Student: The target is the putative Se/S carrier protein-like domain-containing protein from Aminipila.

Target sequence: MRKKVVKLIITFADTEQAIACEKKCQEAGIGERLIPVPGQISAGCGLAWKSDVHQKEKIKAFFDKNQVQYEELYEVYLFERCANNEM

Starting nanobody, numbered sequentially along the chain: QVQLVESGGGLVQPGGSLRLSCAASGITSSIEIMGWYRQAPGKQRELVARSYNERITYYADSVKGRFTISRDNDKSTVYLQMNSLKPEDTAVYYCNIIEFFDGGDEEDESWGQGTQVTVSS

Backbone model:
């Protein structure tokens, strides 16, 4: 069974920007993790920062204050498999 | 369905080394993120190391320089080499895999059962 969720996905111009973002966000407890860029956003390779869509303004303010470089922000539906009630 | 079985835990003296293994079966994705987490009694589970791809790896500051995550050629087994072990490394260590499908629009997260690592004199 899979669940449809809305996520905030931040893309980067290169891997170096993605790694720098991860380090700063992990230290600050912002967002979730890097993921491969979802195909609905780009057909290419790369990593993106996944976060709760409701933290969009908080994340944008954090990026500005901490000089985190990024390419673009997207709000997209993703699917997550979840455990059903198990016996 | 992905199933993960950890092994390699045990009792070791401070300064010692252990190599954890995580045998995976049922991986059907071509893109996956693999990691090791640990949980000490009374603490929250914490990320120890994560491999995003062959080039990009994350390590928690507490283990950086001491632990190394790796994967075998057929990508069915993931390892955590733990060197210079300290009492604070004592925890149950869990393997984690996140598979990505449909061009990354769908993910499926799987966990192992855990293996105990105890660092004590």
């Amino acid at each position: 069974m899979r669940k449809k969720v809305v996520k905030l996905i931040i893309t980067f111009a290169d891997t170096e920007q993605a790694i720098a973002c991860e380090k700063k966000c992990q230290e600050a407890g912002i967002g979730e993790r890097l993921i491969p860029v979802p195909g609905q956003i780009s057909a290419g390779c790369g990593l993106a920062w996944k976060s709760d869509v409701h933290q969009k303004e908080k994340i944008k303010a954090f990026f500005d204050k901490n000089q985190v470089q990024y390419e673009e922000l997207y709000e997209v539906y993703l699917f997550e498999r979840c455990a059903n009630n198990e016996m | 369905q992905v199933q993960l079985v950890e092994s390699g835990g045990g009792l070791v003296q401070p300064g010692g080394s252990l190599r954890l293994s995580c045998a995976a079966s049922g991986i059907t994705s071509s893109i996956e993120i693999m990691g090791w987490y640990r949980q000490a009694p009374g603490k929250q589970r914490e990320l120890v190391a994560r491999s995003y791809n062959e080039r990009i790896t994350y390590y928690a500051d507490s283990v950086k320089g001491r632990f190394t995550i790796s994967r075998d050629n057929d990508k069915s087994t993931v390892y955590l080499q733990m060197n210079s072990l300290k009492p604070e490394d004592t925890a149950v260590y869990y393997c984690n895999i996140i598979e990505f499908f449909d061009g990354g629009d769908e993910e499926d997260e799987s966990w192992g059962q855990g293996t105990q690592v105890t660092v004590s004199s």

Tutor: Every structure and outcome here is a prediction, and none comes from measurement.

Student: What does Y58R + G104Y do to binding?

Tutor: It strengthens predicted binding and becomes the running best. In CDR2, Y58 rests against the target's E22 and Q26; arginine forms a salt bridge with E22, hydrogen-bonds to Q26 and touches I19 and K23. In CDR3, G104 makes almost no contact, whereas tyrosine hydrogen-bonds to the target's R2 and lies against F79, E80 and R81. The pose also shifts, so neither change can take sole credit.

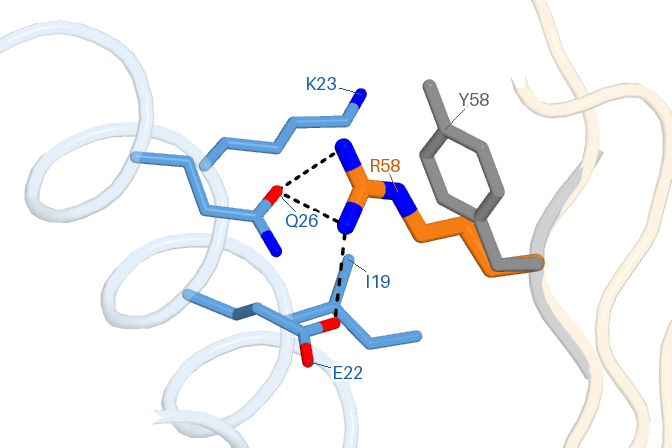
Y58R by the target's I19, E22, K23 and Q26, with the old binder overlaid on the new pose (old side chain gray, new orange, target blue). Only one of the repeated predictions is pictured each time, with dashes for its possible hydrogen bonds; a bond that most other predictions lack is treated as absent in the text.

Student: Evaluate I33R: better binder, worse binder, or equivalent?

Tutor: A far better predicted binder, and the new running best. This CDR1 isoleucine only grazes the target's L34 and P36. The arginine sits near the target's own R33, a like charge, which hardly explains the gain. The binder's F100 now also contacts that target arginine, so the benefit may be indirect.

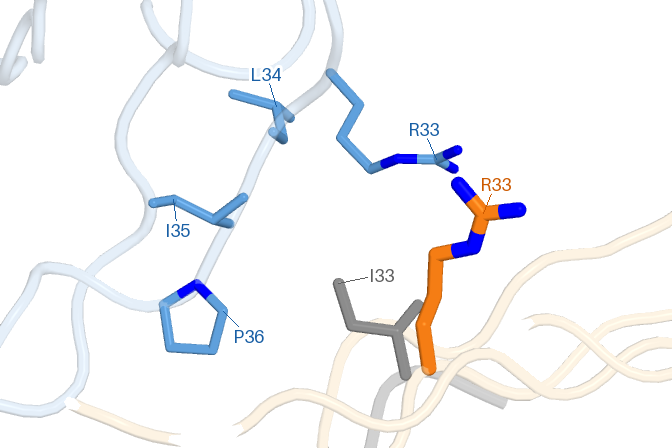
I33R beside the target's R33, L34, I35 and P36.

Student: Would Y104G likely compromise the hold on the target?

Tutor: Yes, severely, in the prediction. The tyrosine lies against the target's R2 and F79; glycine merely brushes I35, P36 and L78, and the pose moves. The ring probably anchors CDR3, so we keep it.

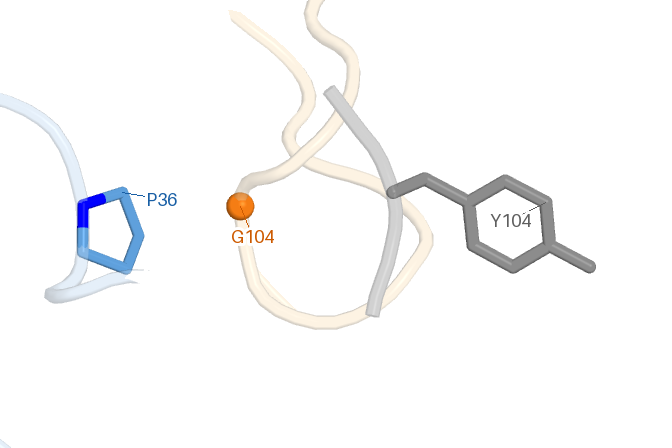
Y104G near the target's P36, with the old binder overlaid on the new pose.

Student: Can D105T + E106D be regarded as beneficial for engaging the target?

Tutor: No, it is predicted to be inconsequential, and the running best stands. Threonine gives up D105's salt bridges to the target's K7 and K50, but hydrogen-bonds to K50 and keeps the backbone pairing with F79. D106 trades a salt bridge with the target's R2 for a hydrogen bond to R81's backbone. Losses and gains may balance.

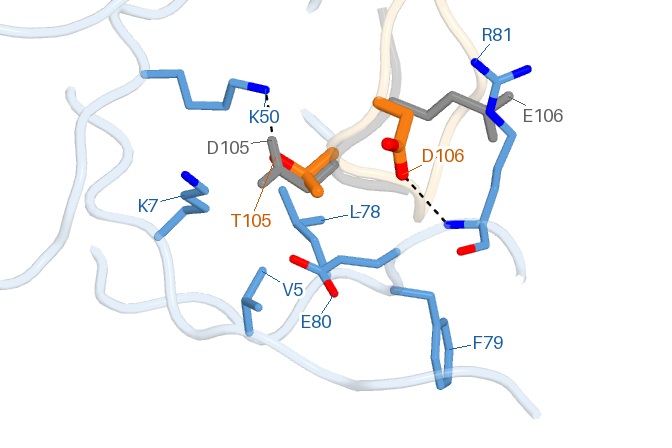
D105T + E106D among the target's V5, K7, K50 and L78 to R81.

Student: What does G103R + Y104R do?

Tutor: It greatly weakens predicted binding, leaving no reliable pose. In the running best, G103 pairs its backbone with the target's F79, and Y104 contacts F79 and R2. Two arginines near the target's R2 could be repelled, though losing the ring may be enough.

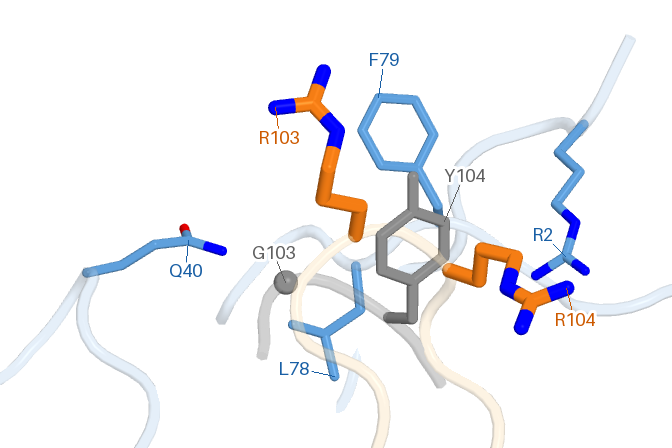
G103R + Y104R overlaid on the earlier pose, by the target's R2, Q40, L78 and F79.

Student: Is F100V better, worse or equivalent?

Tutor: Far worse, as modelled. This CDR3 phenylalanine spans the target's R33, I35 and P36, while valine reaches only P36. Both are hydrophobic, so size and shape seem to matter.

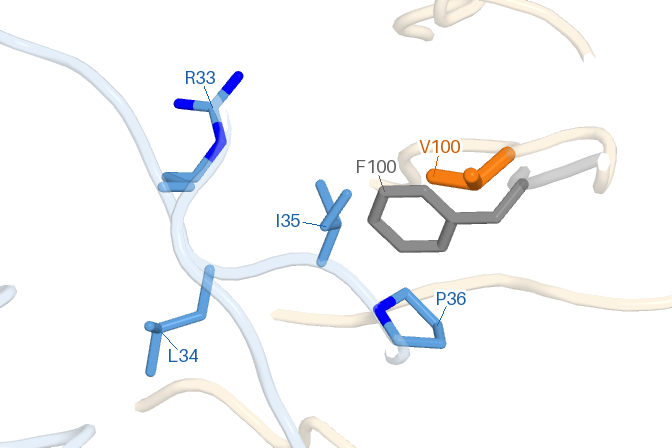
F100V against the target's R33, L34, I35 and P36.

Student: Would I56Q + Y104L + D108N compromise the hold?

Tutor: Yes, the predicted hold loosens. In CDR2, glutamine keeps I56's contact with the target's T15 but loses hydrophobic L47. L104 retains the target's F79 but not R2, and neutral N108 drops the salt bridge to R81. Any of these could contribute.

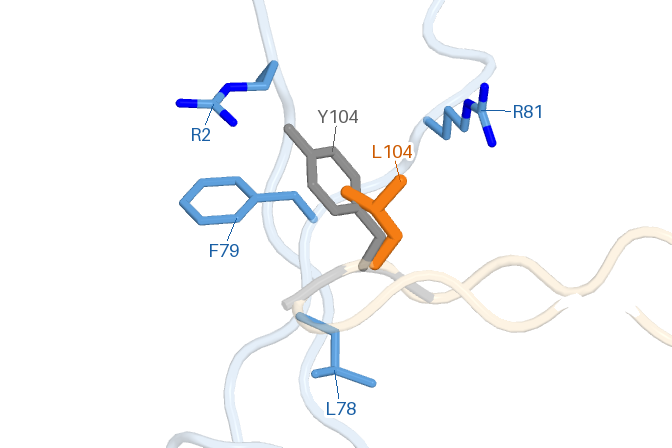
Y104L near the target's R2, L78, F79 and R81.

Student: Is I56S + G103N beneficial?

Tutor: No, it is predicted to be highly detrimental, and the binder cannot be placed with confidence. Serine is probably too small and polar to cover the target's T15 and L47 as I56 does. Asparagine might disturb G103's backbone pairing with the target's F79, but the effects cannot be separated.

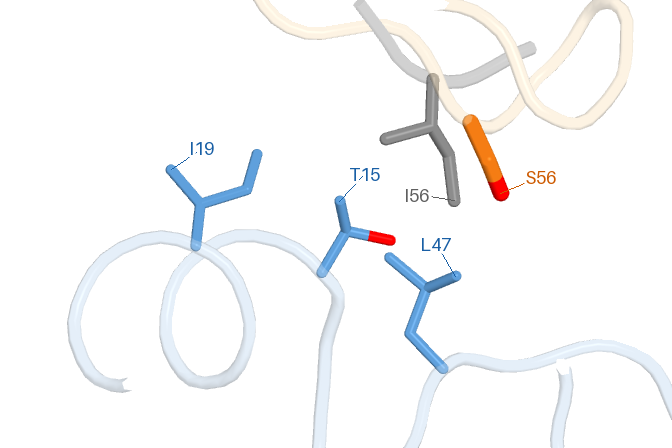
I56S by the target's T15, I19 and L47.

Student: What happens to binding with F100E?

Tutor: Predicted binding falls sharply, with no dependable pose. Glutamate might seem a partner for the target's R33, but it puts a charge where the ring covers nonpolar I35 and P36. As with valine, losing that broad contact is the likely cost.

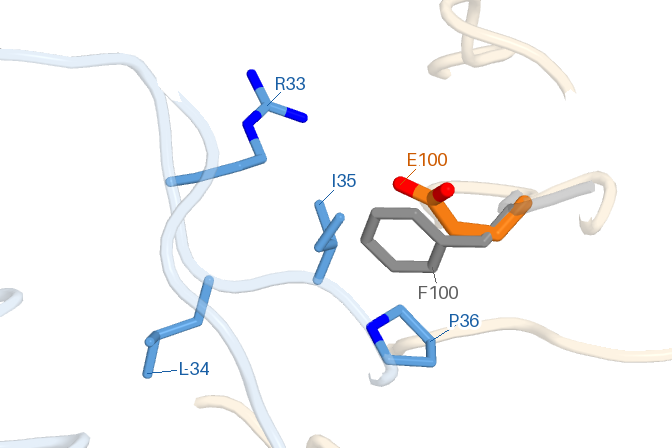
F100E beside the target's R33, L34, I35 and P36.

Student: How does R58Y + Y104G + D105T compare with the running best?

Tutor: It is a much worse predicted binder, without a trustworthy pose. It removes R58's salt bridge to the target's E22, Y104's ring against F79, and D105's bridges to K7 and K50. Y104G is very costly alone, so this says little about the other two.

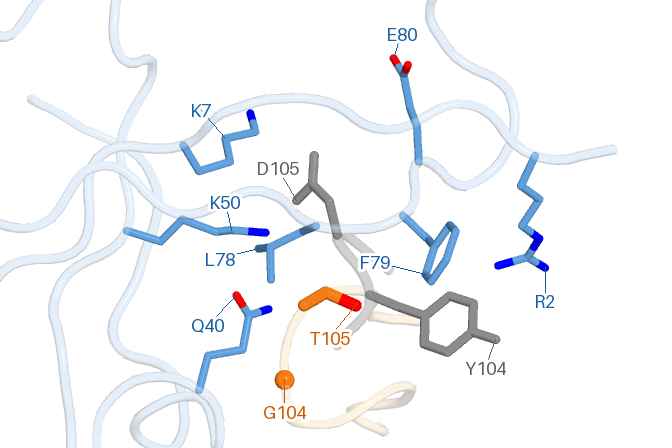
D105T and Y104G overlaid on the earlier pose, near the target's R2, K7, K50 and F79.

Student: Would D102L + D105W + E107D put the hold at risk?

Tutor: Yes, the computed hold is far weaker and the pose is uncertain. In the running best, D102 hydrogen-bonds to the target's G39 backbone, D105 pairs with K7 and K50, and E107 with R33 and K50. Removing two acids and shortening the third plausibly suits this basic surface poorly.

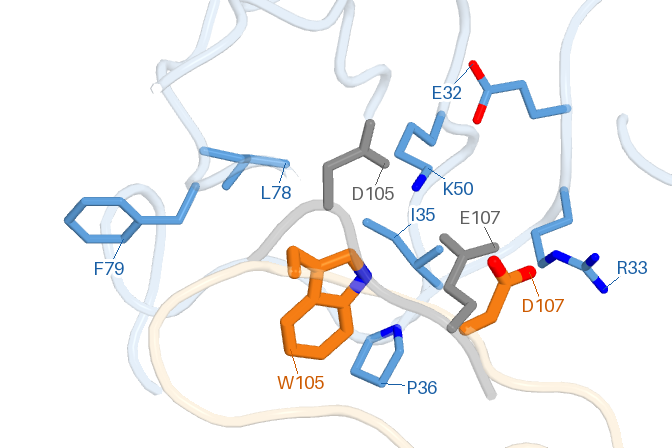
D105W and E107D overlaid on the earlier pose, near the target's E32, R33, K50 and L78.

Student: Does E106D alone help engagement?

Tutor: No, it makes little predicted difference. The shorter acid again loses the target's R2 and gains contact with E80 and a hydrogen bond to R81's backbone. That salt bridge looks dispensable. The matching result with D105T included suggests that threonine is tolerated too.

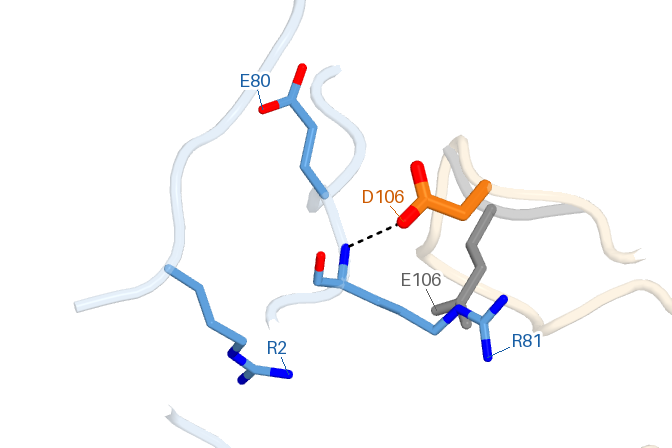
E106D near the target's R2, E80 and R81.

Student: What does I31L + E32R + E106I do to binding?

Tutor: It strengthens modelled binding, and all three changes enter the running best. In CDR1, L31 touches the target's P36 as isoleucine did, and the binder's position 32 has no lasting contact either way. I106 stays against the target's R81 but gives up the bridge to R2, which now hydrogen-bonds to the binder's Y104. These small differences do not reveal which change helps.

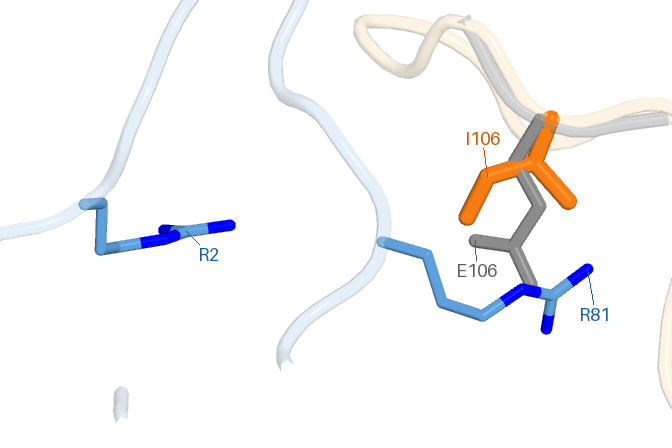
E106I beside the target's R2 and R81.

Student: Evaluate G103L + Y104S + D108E.

Tutor: A worse predicted binder. L103 keeps the backbone pairing with the target's F79 and adds contact with G39 and Q40, so a side chain can fit there. S104 bonds to the target's F79 backbone but loses the ring contact and the bond to R2. E108, though still acidic, scarcely meets the target's R81. Those losses probably outweigh the additions.

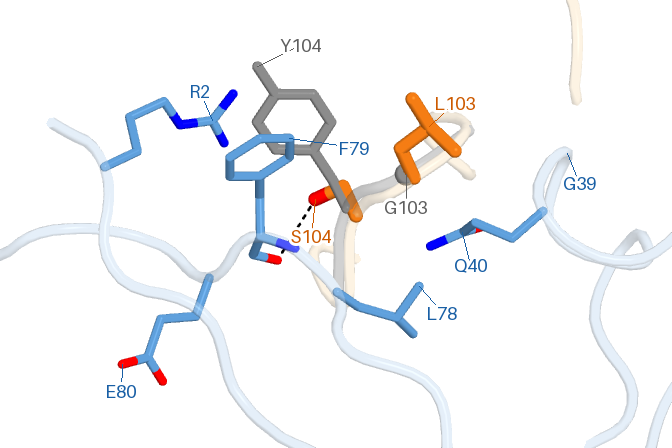
G103L + Y104S near the target's R2, G39, Q40 and F79.

Student: Would D102G + D105E + D108F compromise the hold?

Tutor: Yes, the predicted loss is large. E105 preserves the aspartate's contacts, including both lysine salt bridges. G102, however, loses the hydrogen bond to the target's G39, and F108 loses the bridge to R81, making those two the likelier causes.

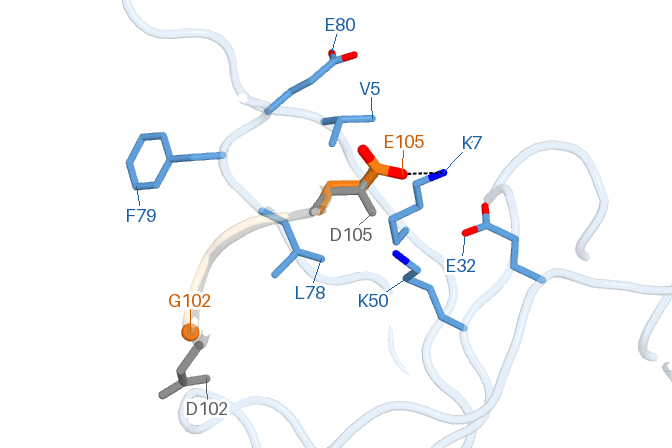
D105E and D102G, with the target's V5, K7, E32, K50, L78 and F79.

Student: Can I98V be called beneficial?

Tutor: No, predicted binding holds steady, and the running best stays. Both side chains at this CDR3 position only skim the target's R33, so removing a methyl group apparently matters little.

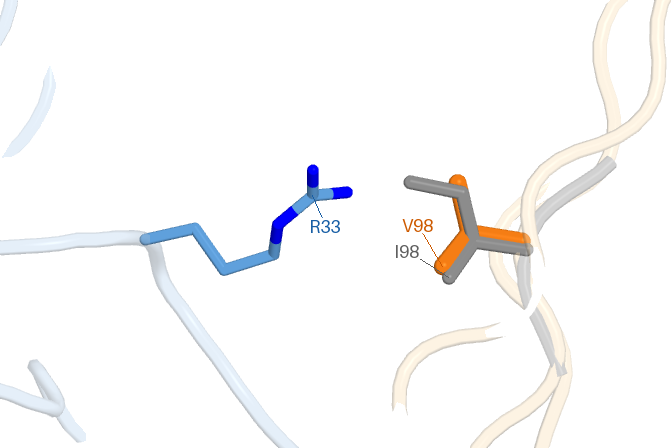
I98V near the target's R33.

Student: What is the effect of Y52F + Y104D + E107S?

Tutor: Much weaker predicted binding. In CDR2, F52 still contacts the target's L34 and L47, but loses I19 and, lacking the hydroxyl, the hydrogen bond to E22. D104 forms salt bridges with the target's R2 and R81 but leaves F79, while S107 loses the bridges to R33 and K50. The new charge pairs do not appear to cover the combined losses.

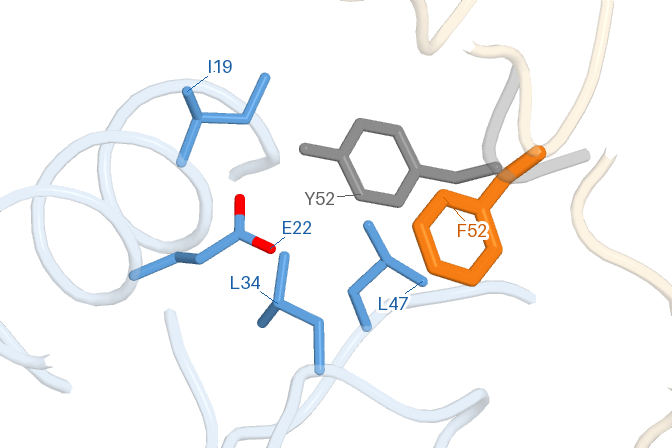
Y52F among the target's I19, E22, L34 and L47.

Student: Is Y52K + I98T + D108N better, worse or equivalent?

Tutor: Far worse by prediction, with no convincing pose. Lysine could in principle pair with the target's E22, but is probably a poor substitute for Y52's ring against I19, L34 and L47. N108 also removes the charge facing the target's R81, while position 98 has little contact to lose.

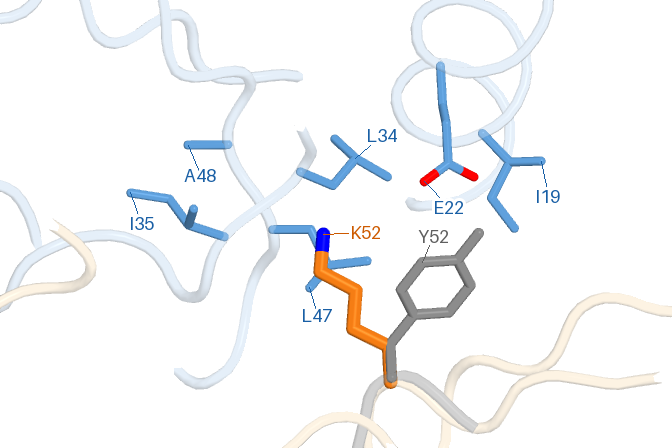
Y52K overlaid on the earlier pose, by the target's I19, E22, L34 and L47.

Student: Would Y52T + I56F + I98L compromise the hold?

Tutor: Yes, the predicted hold weakens greatly, and no pose is credible. Threonine is probably too short to replace Y52's contacts, and phenylalanine may crowd the target's T15 and L47 where I56 fits. Position 98 is peripheral, but no change is isolated here.

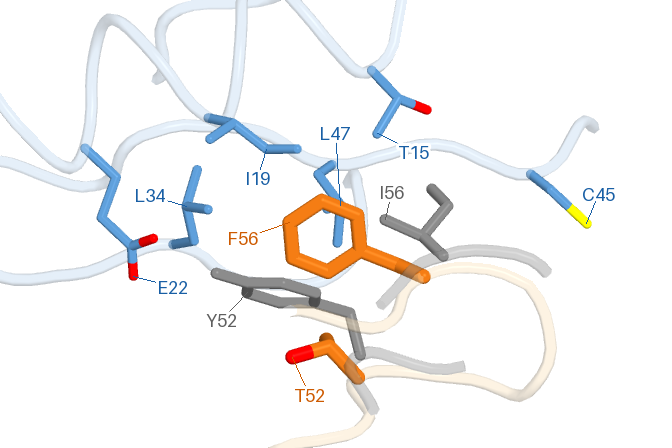
I56F and Y52T near the target's T15, I19, E22, L34, C45 and L47.

Student: Which design is best overall?

Tutor: The one carrying I31L + E32R + I33R + Y58R + G104Y + E106I. It is predicted to bind far better than the start, with a confidently modelled interface.

Its sequence: QVQLVESGGGLVQPGGSLRLSCAASGITSSLRRMGWYRQAPGKQRELVARSYNERITRYADSVKGRFTISRDNDKSTVYLQMNSLKPEDTAVYYCNIIEFFDGYDIEDESWGQGTQVTVSS

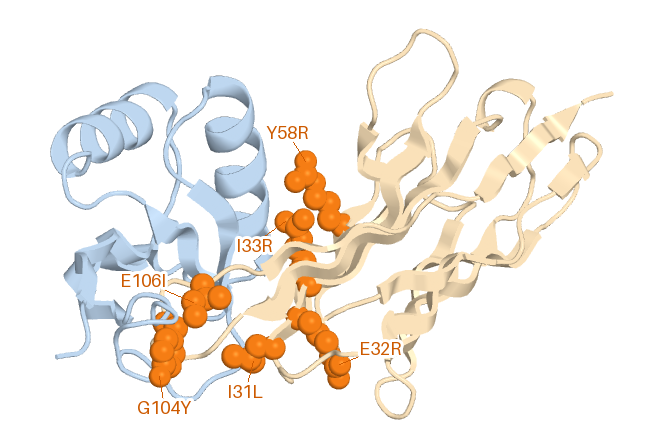
The final complex, with the target pale blue, the binder pale orange and side chains that differ from the start as orange spheres.

Student: What does this target want from a binder?

Tutor: The predictions most clearly favor two CDR3 aromatics, F100 over the target's R33, I35 and P36, and Y104 against its F79 and R2. They also favor arginine at binder position 33, for reasons that remain unclear.

Combined changes give less certain support to the rest. In CDR2, that means Y52 and I56 on the patch around the target's L47, with Y52 and R58 engaging E22. In CDR3, it means backbone pairing with the target's F79, D102 bonding to G39, and acids at 107 and 108 facing R33, K50 and R81. Binder position 105 appears to accept aspartate or threonine, 106 needs no charge, and 98 tolerates valine.

Avoid shrinking the aromatics or replacing them with charged residues, and be wary of removing several CDR3 acids that meet the target's basic side chains at once.